# Designing a minibinder for the response regulator PleD

The target is the response regulator PleD: MPSRDDILHAKILVVDDSADNVELMLEILREAGYTDVSSTMLPEQVCPMHRQHCYDLILLDLQMPGLNGFQVMKGLKEIEQGGYLPVLALTAQPSFKIAALEAGARDFISKPFDLLEVHKRIHNMLEVRLL

The starting design is an 83-residue minibinder: MSSRRAREALEEFLRSAPLTEREKRILRKLFDIYASAEDDDEEYNRFSREFFRELQKERGSNARLQLFAFRFFVLLKRLRRAA

Co-folded model of the target and the binder:
């Protein structure tokens, strides 16, 4: 099992085209003690950034204009080459939850963010990822 | 922490916040829910669920409201620890 310090030092990427949502998630994570949290508001940067930095977890908004979150997940699958996909989908629409899981996301977090849910789902995913 | 001190902190926070009057009213409602909460970890979890439940009643994207509600919640946590 990974240590608590291993979990808190995991490399996390927040992807959302809303500055307020990015800042909110960054503040939630940093208040919880995560020390290596990055963000982008540009979905086209996600795959290049993941190739370069090898994130342990990507929090990915599904409802971005232009290149949407499902297209980003398709690109991430090519990088991971059939491995475990480190994606937590963020969605405001309940109808997207099943589609996100079918697209390869491991789990989802609904908007507006429930703080307890955010903490539990992120911790659980990192526990598995860092094995 | 006294409810007077917490209410004074809320009104000072709202004075400078870039929120509409409707959004400020929502935060005042959330404060009333928080003020009834007990002081422990289960209180934090209960407040978080009530906060989420109240925000779900608001239509549309409320990212800014959520951000400033979270900032206020952190402020209240800090005031409670300092007491």
């Amino acid at each position: 099992m990974p240590s608590r310090d291993d979990i808190l030092h995991a490399k996390i990427l927040v992807v959302d085209d809303s500055a307020d949502n990015v800042e909110l998630m960054l503040e939630i994570l940093r208040e919880a003690g995560y020390t290596d949290v990055s963000s982008t508001m540009l979905p086209e940067q996600v795959c290049p950034m993941h190739r370069q930095h090898c994130y342990d977890l990507i929090l990915l908004d599904l409802q971005m204009p232009g290149l949407n979150g499902f297209q980003v997940m398709k690109g991430l699958k090519e990088i991971e080459q059939g491995g475990y996909l480190p994606v937590l989908a963020l969605t405001a629409q309940p109808s997207f939850k099943i589609a996100a899981l079918e697209a390869g996301a491991r789990d989802f977090i609904s908007k507006p963010f429930d703080l307890l849910e955010v903490h539990k789902r992120i911790h659980n995913m990192l526990e598995v990822r860092l094995l | 922490m006294s409810s007077r001190r917490a209410r004074e902190a809320l009104e000072e926070f709202l004075r400078s916040a870039p929120l509409t009057e409707r959004e400020k009213r929502i935060l005042r409602k959330l404060f009333d829910i928080y003020a009834s909460a007990e002081d422990d970890d289960e209180e934090y979890n209960r407040f978080s669920r009530e906060f989420f439940r109240e925000l779900q009643k608001e239509r549309g994207s409320n990212a800014r409201l959520q951000l400033f509600a979270f900032r206020f919640f952190v402020l209240l946590k800090r005031l409670r620890r300092a007491a």

None of these binders has been made or tested, so every structure and outcome is a prediction.

## The loop and the contact with target Pro112

The first design mutates the binder with Ala63Gly. Ala63 sits in the loop before helix 4, against the target's Asp20 and Asn21. The mutation is expected to leave binding about the same, so the starting design remains the reference, the best so far. Glycine only grazes those residues, suggesting that the lost methyl group contributes little.

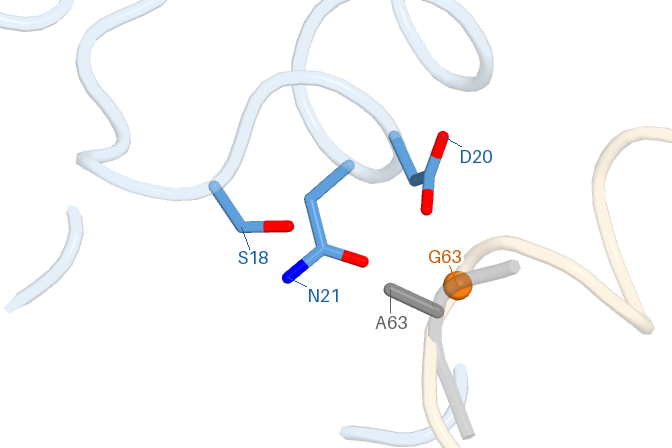
Ala63Gly near target Ser18, Asp20 and Asn21, with the old side chain in gray, the new one in orange and target residues in blue. Here and below, any dashes link polar atoms that lie close in one sampled model; a bond that most other predictions lack is treated as absent in the text.

Next comes Gln56Ala, where a glutamine on helix 3 rests on the target's Pro112. The predicted interface is better, and this design becomes the reference. Alanine keeps the proline contact, and binder Gln66 now also touches target Leu24 and hydrogen-bonds to the backbone of target Phe113. A small nonpolar side chain may suit the proline ring and let the helices settle closer.

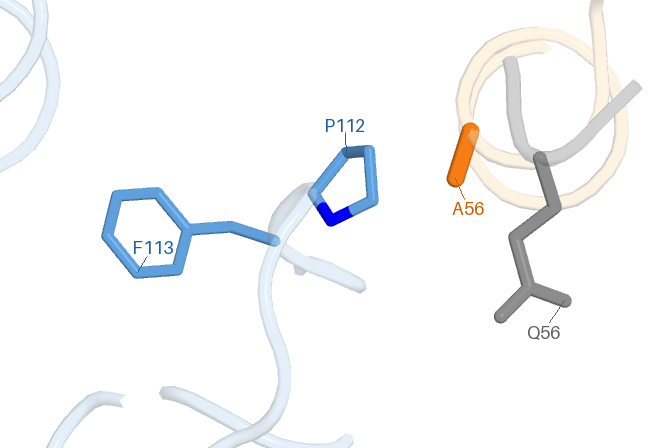
Gln56Ala beside target Pro112 and Phe113.

## Helices 3 and 4 against the target

Arg49Tyr, Phe70Tyr and Arg71Lys arrive together. Arg49, on helix 3, touches target Leu116. On helix 4, Phe70 lies against target Leu24, Glu27, Ile28, Glu31 and Leu115, while Arg71 forms salt bridges with target Glu23 and Glu27.

Swapping in this trio gives a much weaker predicted binder. Tyr49 adds contacts with target Leu115 and His119, Tyr70 loses Glu31, and Lys71 keeps the salt bridges but no longer lies along Glu27. A hydroxyl may fit poorly among the target's leucines and isoleucine, though no single mutation can be blamed.

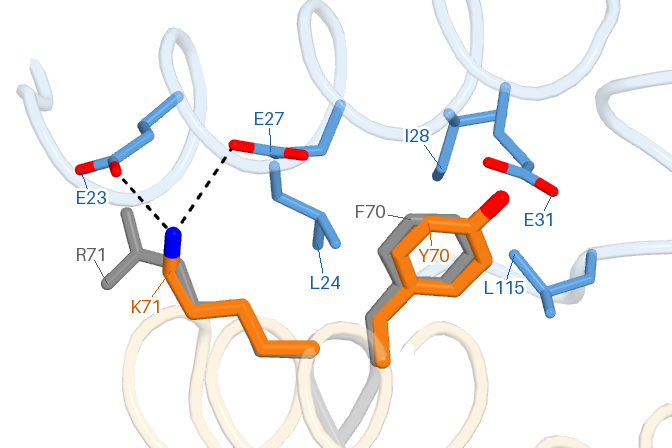
Phe70Tyr and Arg71Lys with target Glu23, Leu24, Glu27, Ile28, Glu31 and Leu115.

Another design combines Ala56Gln, Phe70Ala and Arg78Asn. It restores the glutamine beside target Pro112, trims the phenylalanine and replaces a helix 4 arginine paired with target Glu31. We'd expect binding to be far weaker than the reference's. No reliable bound arrangement emerges. Glutamine has already fared worse at 56, and losing both a large hydrophobic ring and a salt bridge probably adds to the cost.

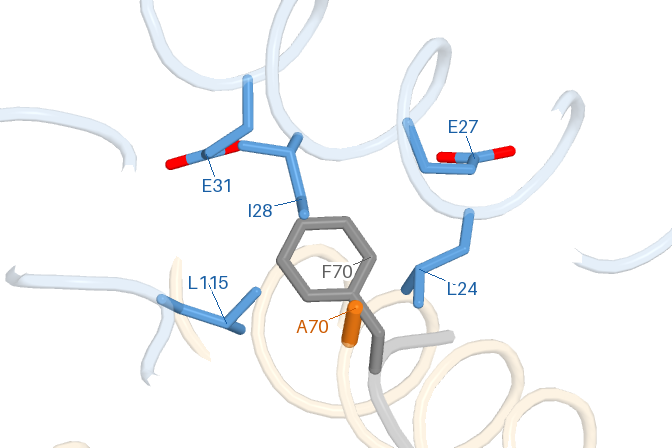
Phe70Ala facing target Leu24, Glu27, Ile28, Glu31 and Leu115.

Arg49Tyr returns with Gln66Leu and Arg71Leu. Besides changing the residue on target Leu116, this replaces helix 4's Gln66, which touches target Leu24 and Pro112 and bonds to the Phe113 backbone, and the arginine bridging Glu23 and Glu27. The set is expected to weaken the complex greatly. The binder's placement becomes uncertain, plausibly because leucine side chains can form neither hydrogen bonds nor salt bridges.

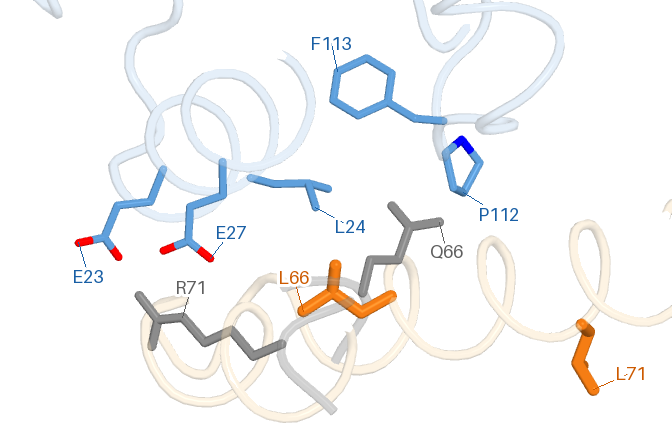
Arg71Leu and Gln66Leu, overlaid on the earlier design's pose, with target Glu23, Leu24, Glu27, Pro112 and Phe113.

Ala56Tyr, Gln66Phe and Lys77Asn put rings at both of those sites beside target Pro112 and replace a helix 4 lysine paired with target Glu31. This interface is likely much worse than the reference's. Tyr56 still meets the proline, but Phe66 keeps only target Leu24, and Asn77 has no lasting contact. Crowding and lost polar bonds could both contribute.

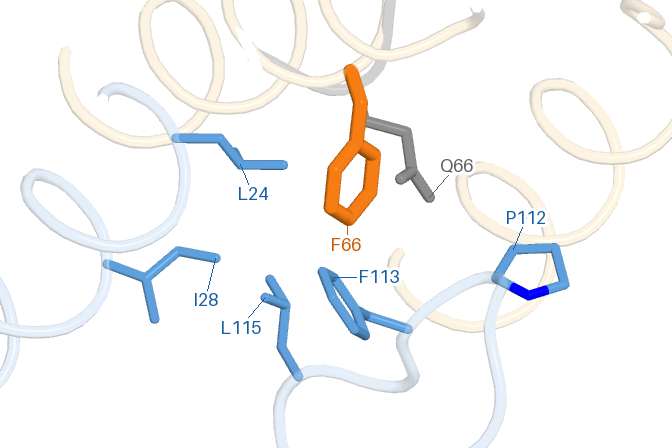
Gln66Phe among target Leu24, Ile28, Pro112, Phe113 and Leu115.

## The loop and the side of helix 3

Ala63Gly is tried again, now with Ala56 in place. The loop alanine still touches target Asp20 and Asn21. Swapping in glycine gives an equally good predicted binder, and the reference stays. Gly63 only brushes these residues and target Leu24, again suggesting that this contact is dispensable.

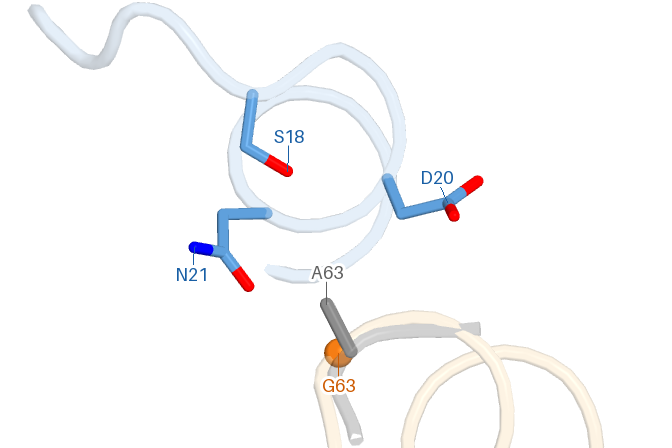
Ala63Gly beside target Ser18, Asp20 and Asn21.

Glu50Arg reverses the charge of a helix 3 residue with no stable target contact. We'd expect binding on par with the reference, which is kept. Arginine finds no partner either, so the target's acidic residues are probably out of its reach.

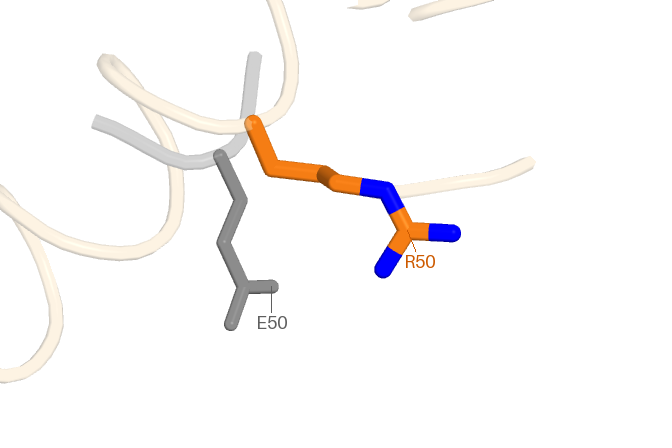
Glu50Arg, with no target residue near enough to show.

## The hydrophobic patch and its acidic rim

Phe52Leu, Ala56Phe and Gln66Glu alter a helix 3 ring that rests on target Leu115, the alanine on Pro112 and the glutamine bonded to Phe113. Together they are expected to weaken the complex sharply. There is no dependable pose to inspect. Phenylalanine may be too bulky at 56, and charged glutamate cannot donate a hydrogen bond as glutamine can, but the effects can't be separated.

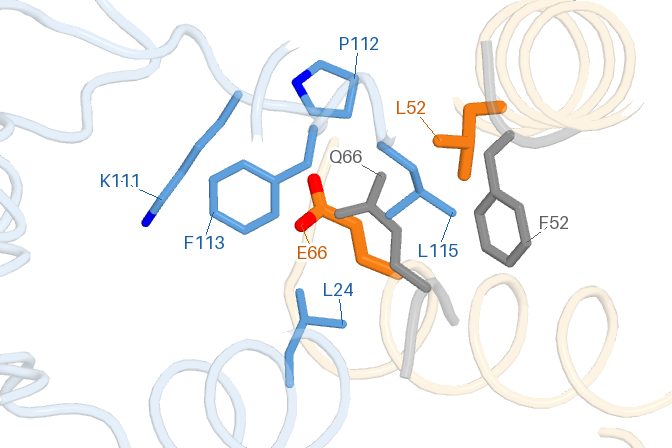
Gln66Glu and Phe52Leu with target Leu24, Lys111, Pro112, Phe113 and Leu115.

Arg49Glu, Phe70Leu and Arg71Glu change the residues on target Leu116, on the Leu24–Ile28–Leu115 patch and at the Glu23–Glu27 pair, respectively. The predicted interface is far worse, with no trustworthy binding position. Glu71 would face glutamates that repel it, and Leu70 would cover less of the patch. Either could matter, as could the change at 49.

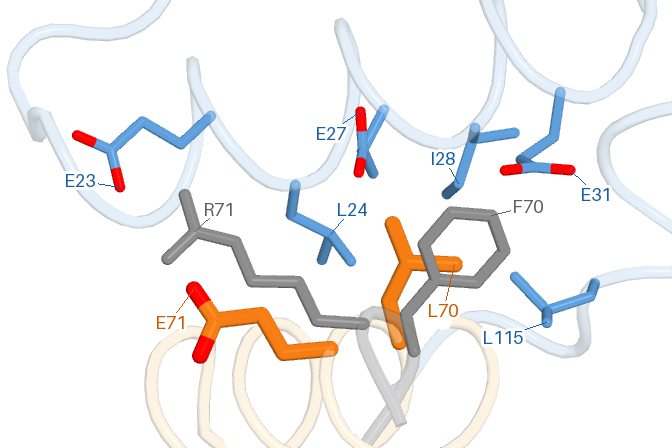
Phe70Leu and Arg71Glu facing target Glu23, Leu24, Glu27, Ile28, Glu31 and Leu115.

Phe70His changes only the ring on that patch. Swapping it in leaves a much weaker predicted binder. Histidine keeps target Leu24, Glu27 and Ile28 but loses Glu31 and Leu115. Although binder Leu67 gains target Asp20, other binder residues let go: Phe52 of Leu115, Ala63 of Asn21 and Arg78 of Glu31.

This single mutation suggests that Phe70 seats the wider interface. Every replacement tried is smaller or more polar, and each appears in a design predicted to be far worse.

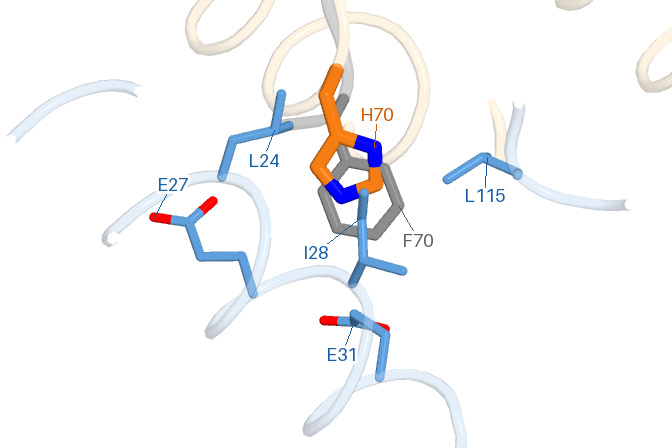
Phe70His against target Leu24, Glu27, Ile28, Glu31 and Leu115.

## Positions around the binding face

Asp40Thr and Ser61Val, both in loops, come with Tyr44Phe on helix 3. None of the old residues touches the target consistently. For this variant, we'd expect stronger binding, and it becomes the reference with all three mutations carried forward.

Val61 now rests on target Pro112, while Thr40 and Phe44 make no lasting contact. Extra hydrophobic cover for the proline is a plausible explanation, but the other mutations could help through the binder's fold.

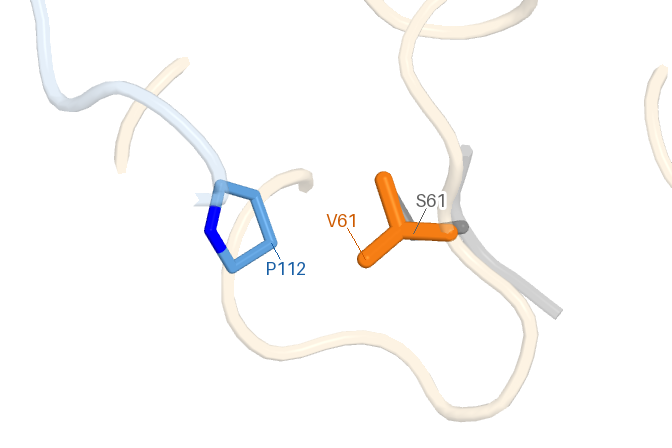
Ser61Val beside target Pro112.

Phe68Tyr adds a hydroxyl to a helix 4 residue that does not engage the target. It is expected to leave the complex about as strong, so the reference is unchanged. Tyrosine stays clear of the target too, which may be why the hydroxyl is tolerated.

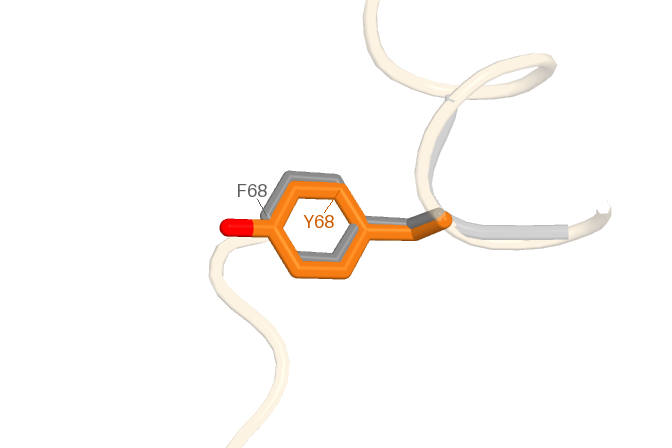
Phe68Tyr, with no target residue close enough to draw.

Phe31Ala removes a ring from the binder's helix 2, also without a stable target contact. The interface is likely worse than the reference's. Ala31 makes no contact, and binder Leu67 picks up target Asp20, neither of which explains the drop. Phe31 may help hold the binder's helices together.

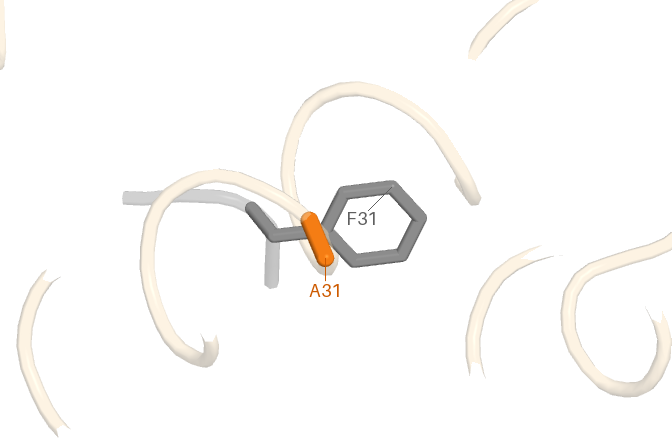
Phe31Ala, with no target residue in drawing range.

## Contacts with target Leu115 and Leu24

Phe52Gln, Ala56Glu and Lys77Arg replace the residues touching target Leu115, Pro112 and Glu31, respectively. Swapping them in gives a far weaker predicted binder. Gln52 only skims target Pro112, Phe113 and Asp114, and neither Glu56 nor Arg77 holds a contact. Binder Phe44 reaches Leu115 while Val61 leaves Pro112. The binder appears to shift, perhaps because polar side chains now face nonpolar surface.

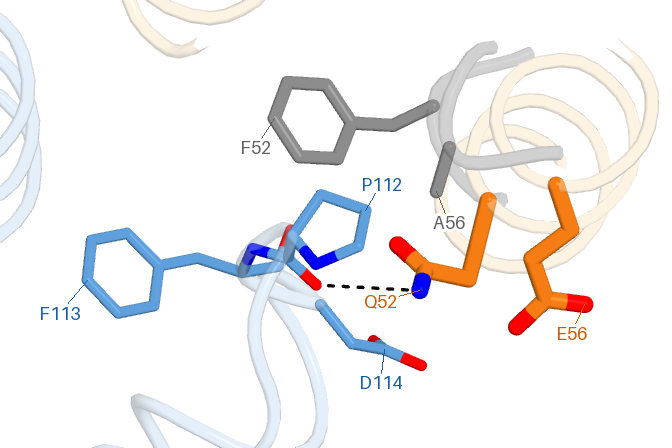
Phe52Gln and Ala56Glu with target Pro112, Phe113 and Asp114, with the old binder overlaid on the new pose.

Leu67Gln changes a helix 4 leucine that lies against target Glu23 and Leu24. We'd expect binding to be much weaker than the reference's. Gln67 hydrogen-bonds to target Glu23 and Glu27 and rests on the latter, but both it and binder Phe70 lose Leu24. The new bonds, which compete with water, apparently cannot repay the lost hydrophobic packing.

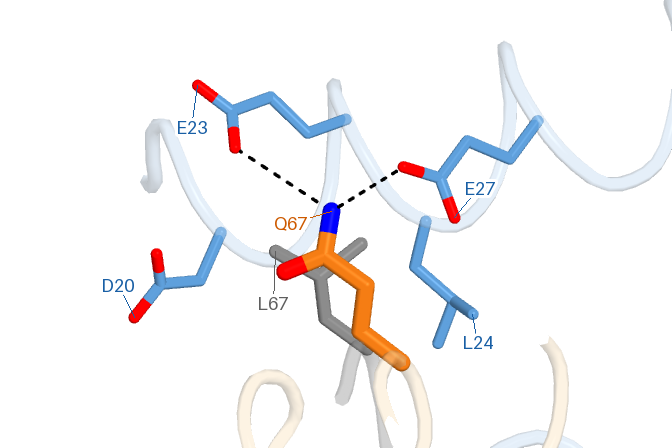
Leu67Gln with target Asp20, Glu23, Leu24 and Glu27.

## The whole interface

The best design carries Asp40Thr, Tyr44Phe, Gln56Ala and Ser61Val. It is predicted to bind far better than the starting design, with a confidently modelled interface.

Its sequence is: MSSRRAREALEEFLRSAPLTEREKRILRKLFDIYASAEDTDEEFNRFSREFFRELAKERGVNARLQLFAFRFFVLLKRLRRAA

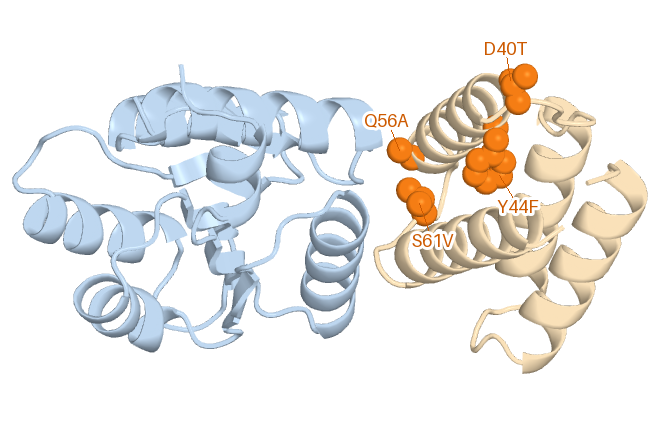
The final complex, with the target in pale blue, the binder in pale orange and side chains that differ from the start as orange spheres.

The predictions favor a hydrophobic center on the target's Leu24, Ile28 and Leu115. Single mutations give the clearest support to binder Phe70 and Leu67, and Phe52 adds cover on Leu115. Beside target Pro112, they favor a small alanine at 56. Nonpolar Val61 and the backbone-bonding Gln66 also sit there, though neither is tested alone.

Around that center, the best model meets the target's acids with positive side chains: Arg53 to Asp114, Arg64 to Asp20, Arg71 to Glu23 and Glu27, and Lys77 to Glu31. Their individual worth remains untested.

Binder positions 50, 63 and 68 tolerate the changes tried. The predictions argue against polar residues at 67 or 70 and against stripping the ring from binder Phe31. On the weaker evidence of combined mutations, they also discourage bulk or charge at 56, replacing Phe52 or Gln66, and removing the positive charges that face the acidic rim.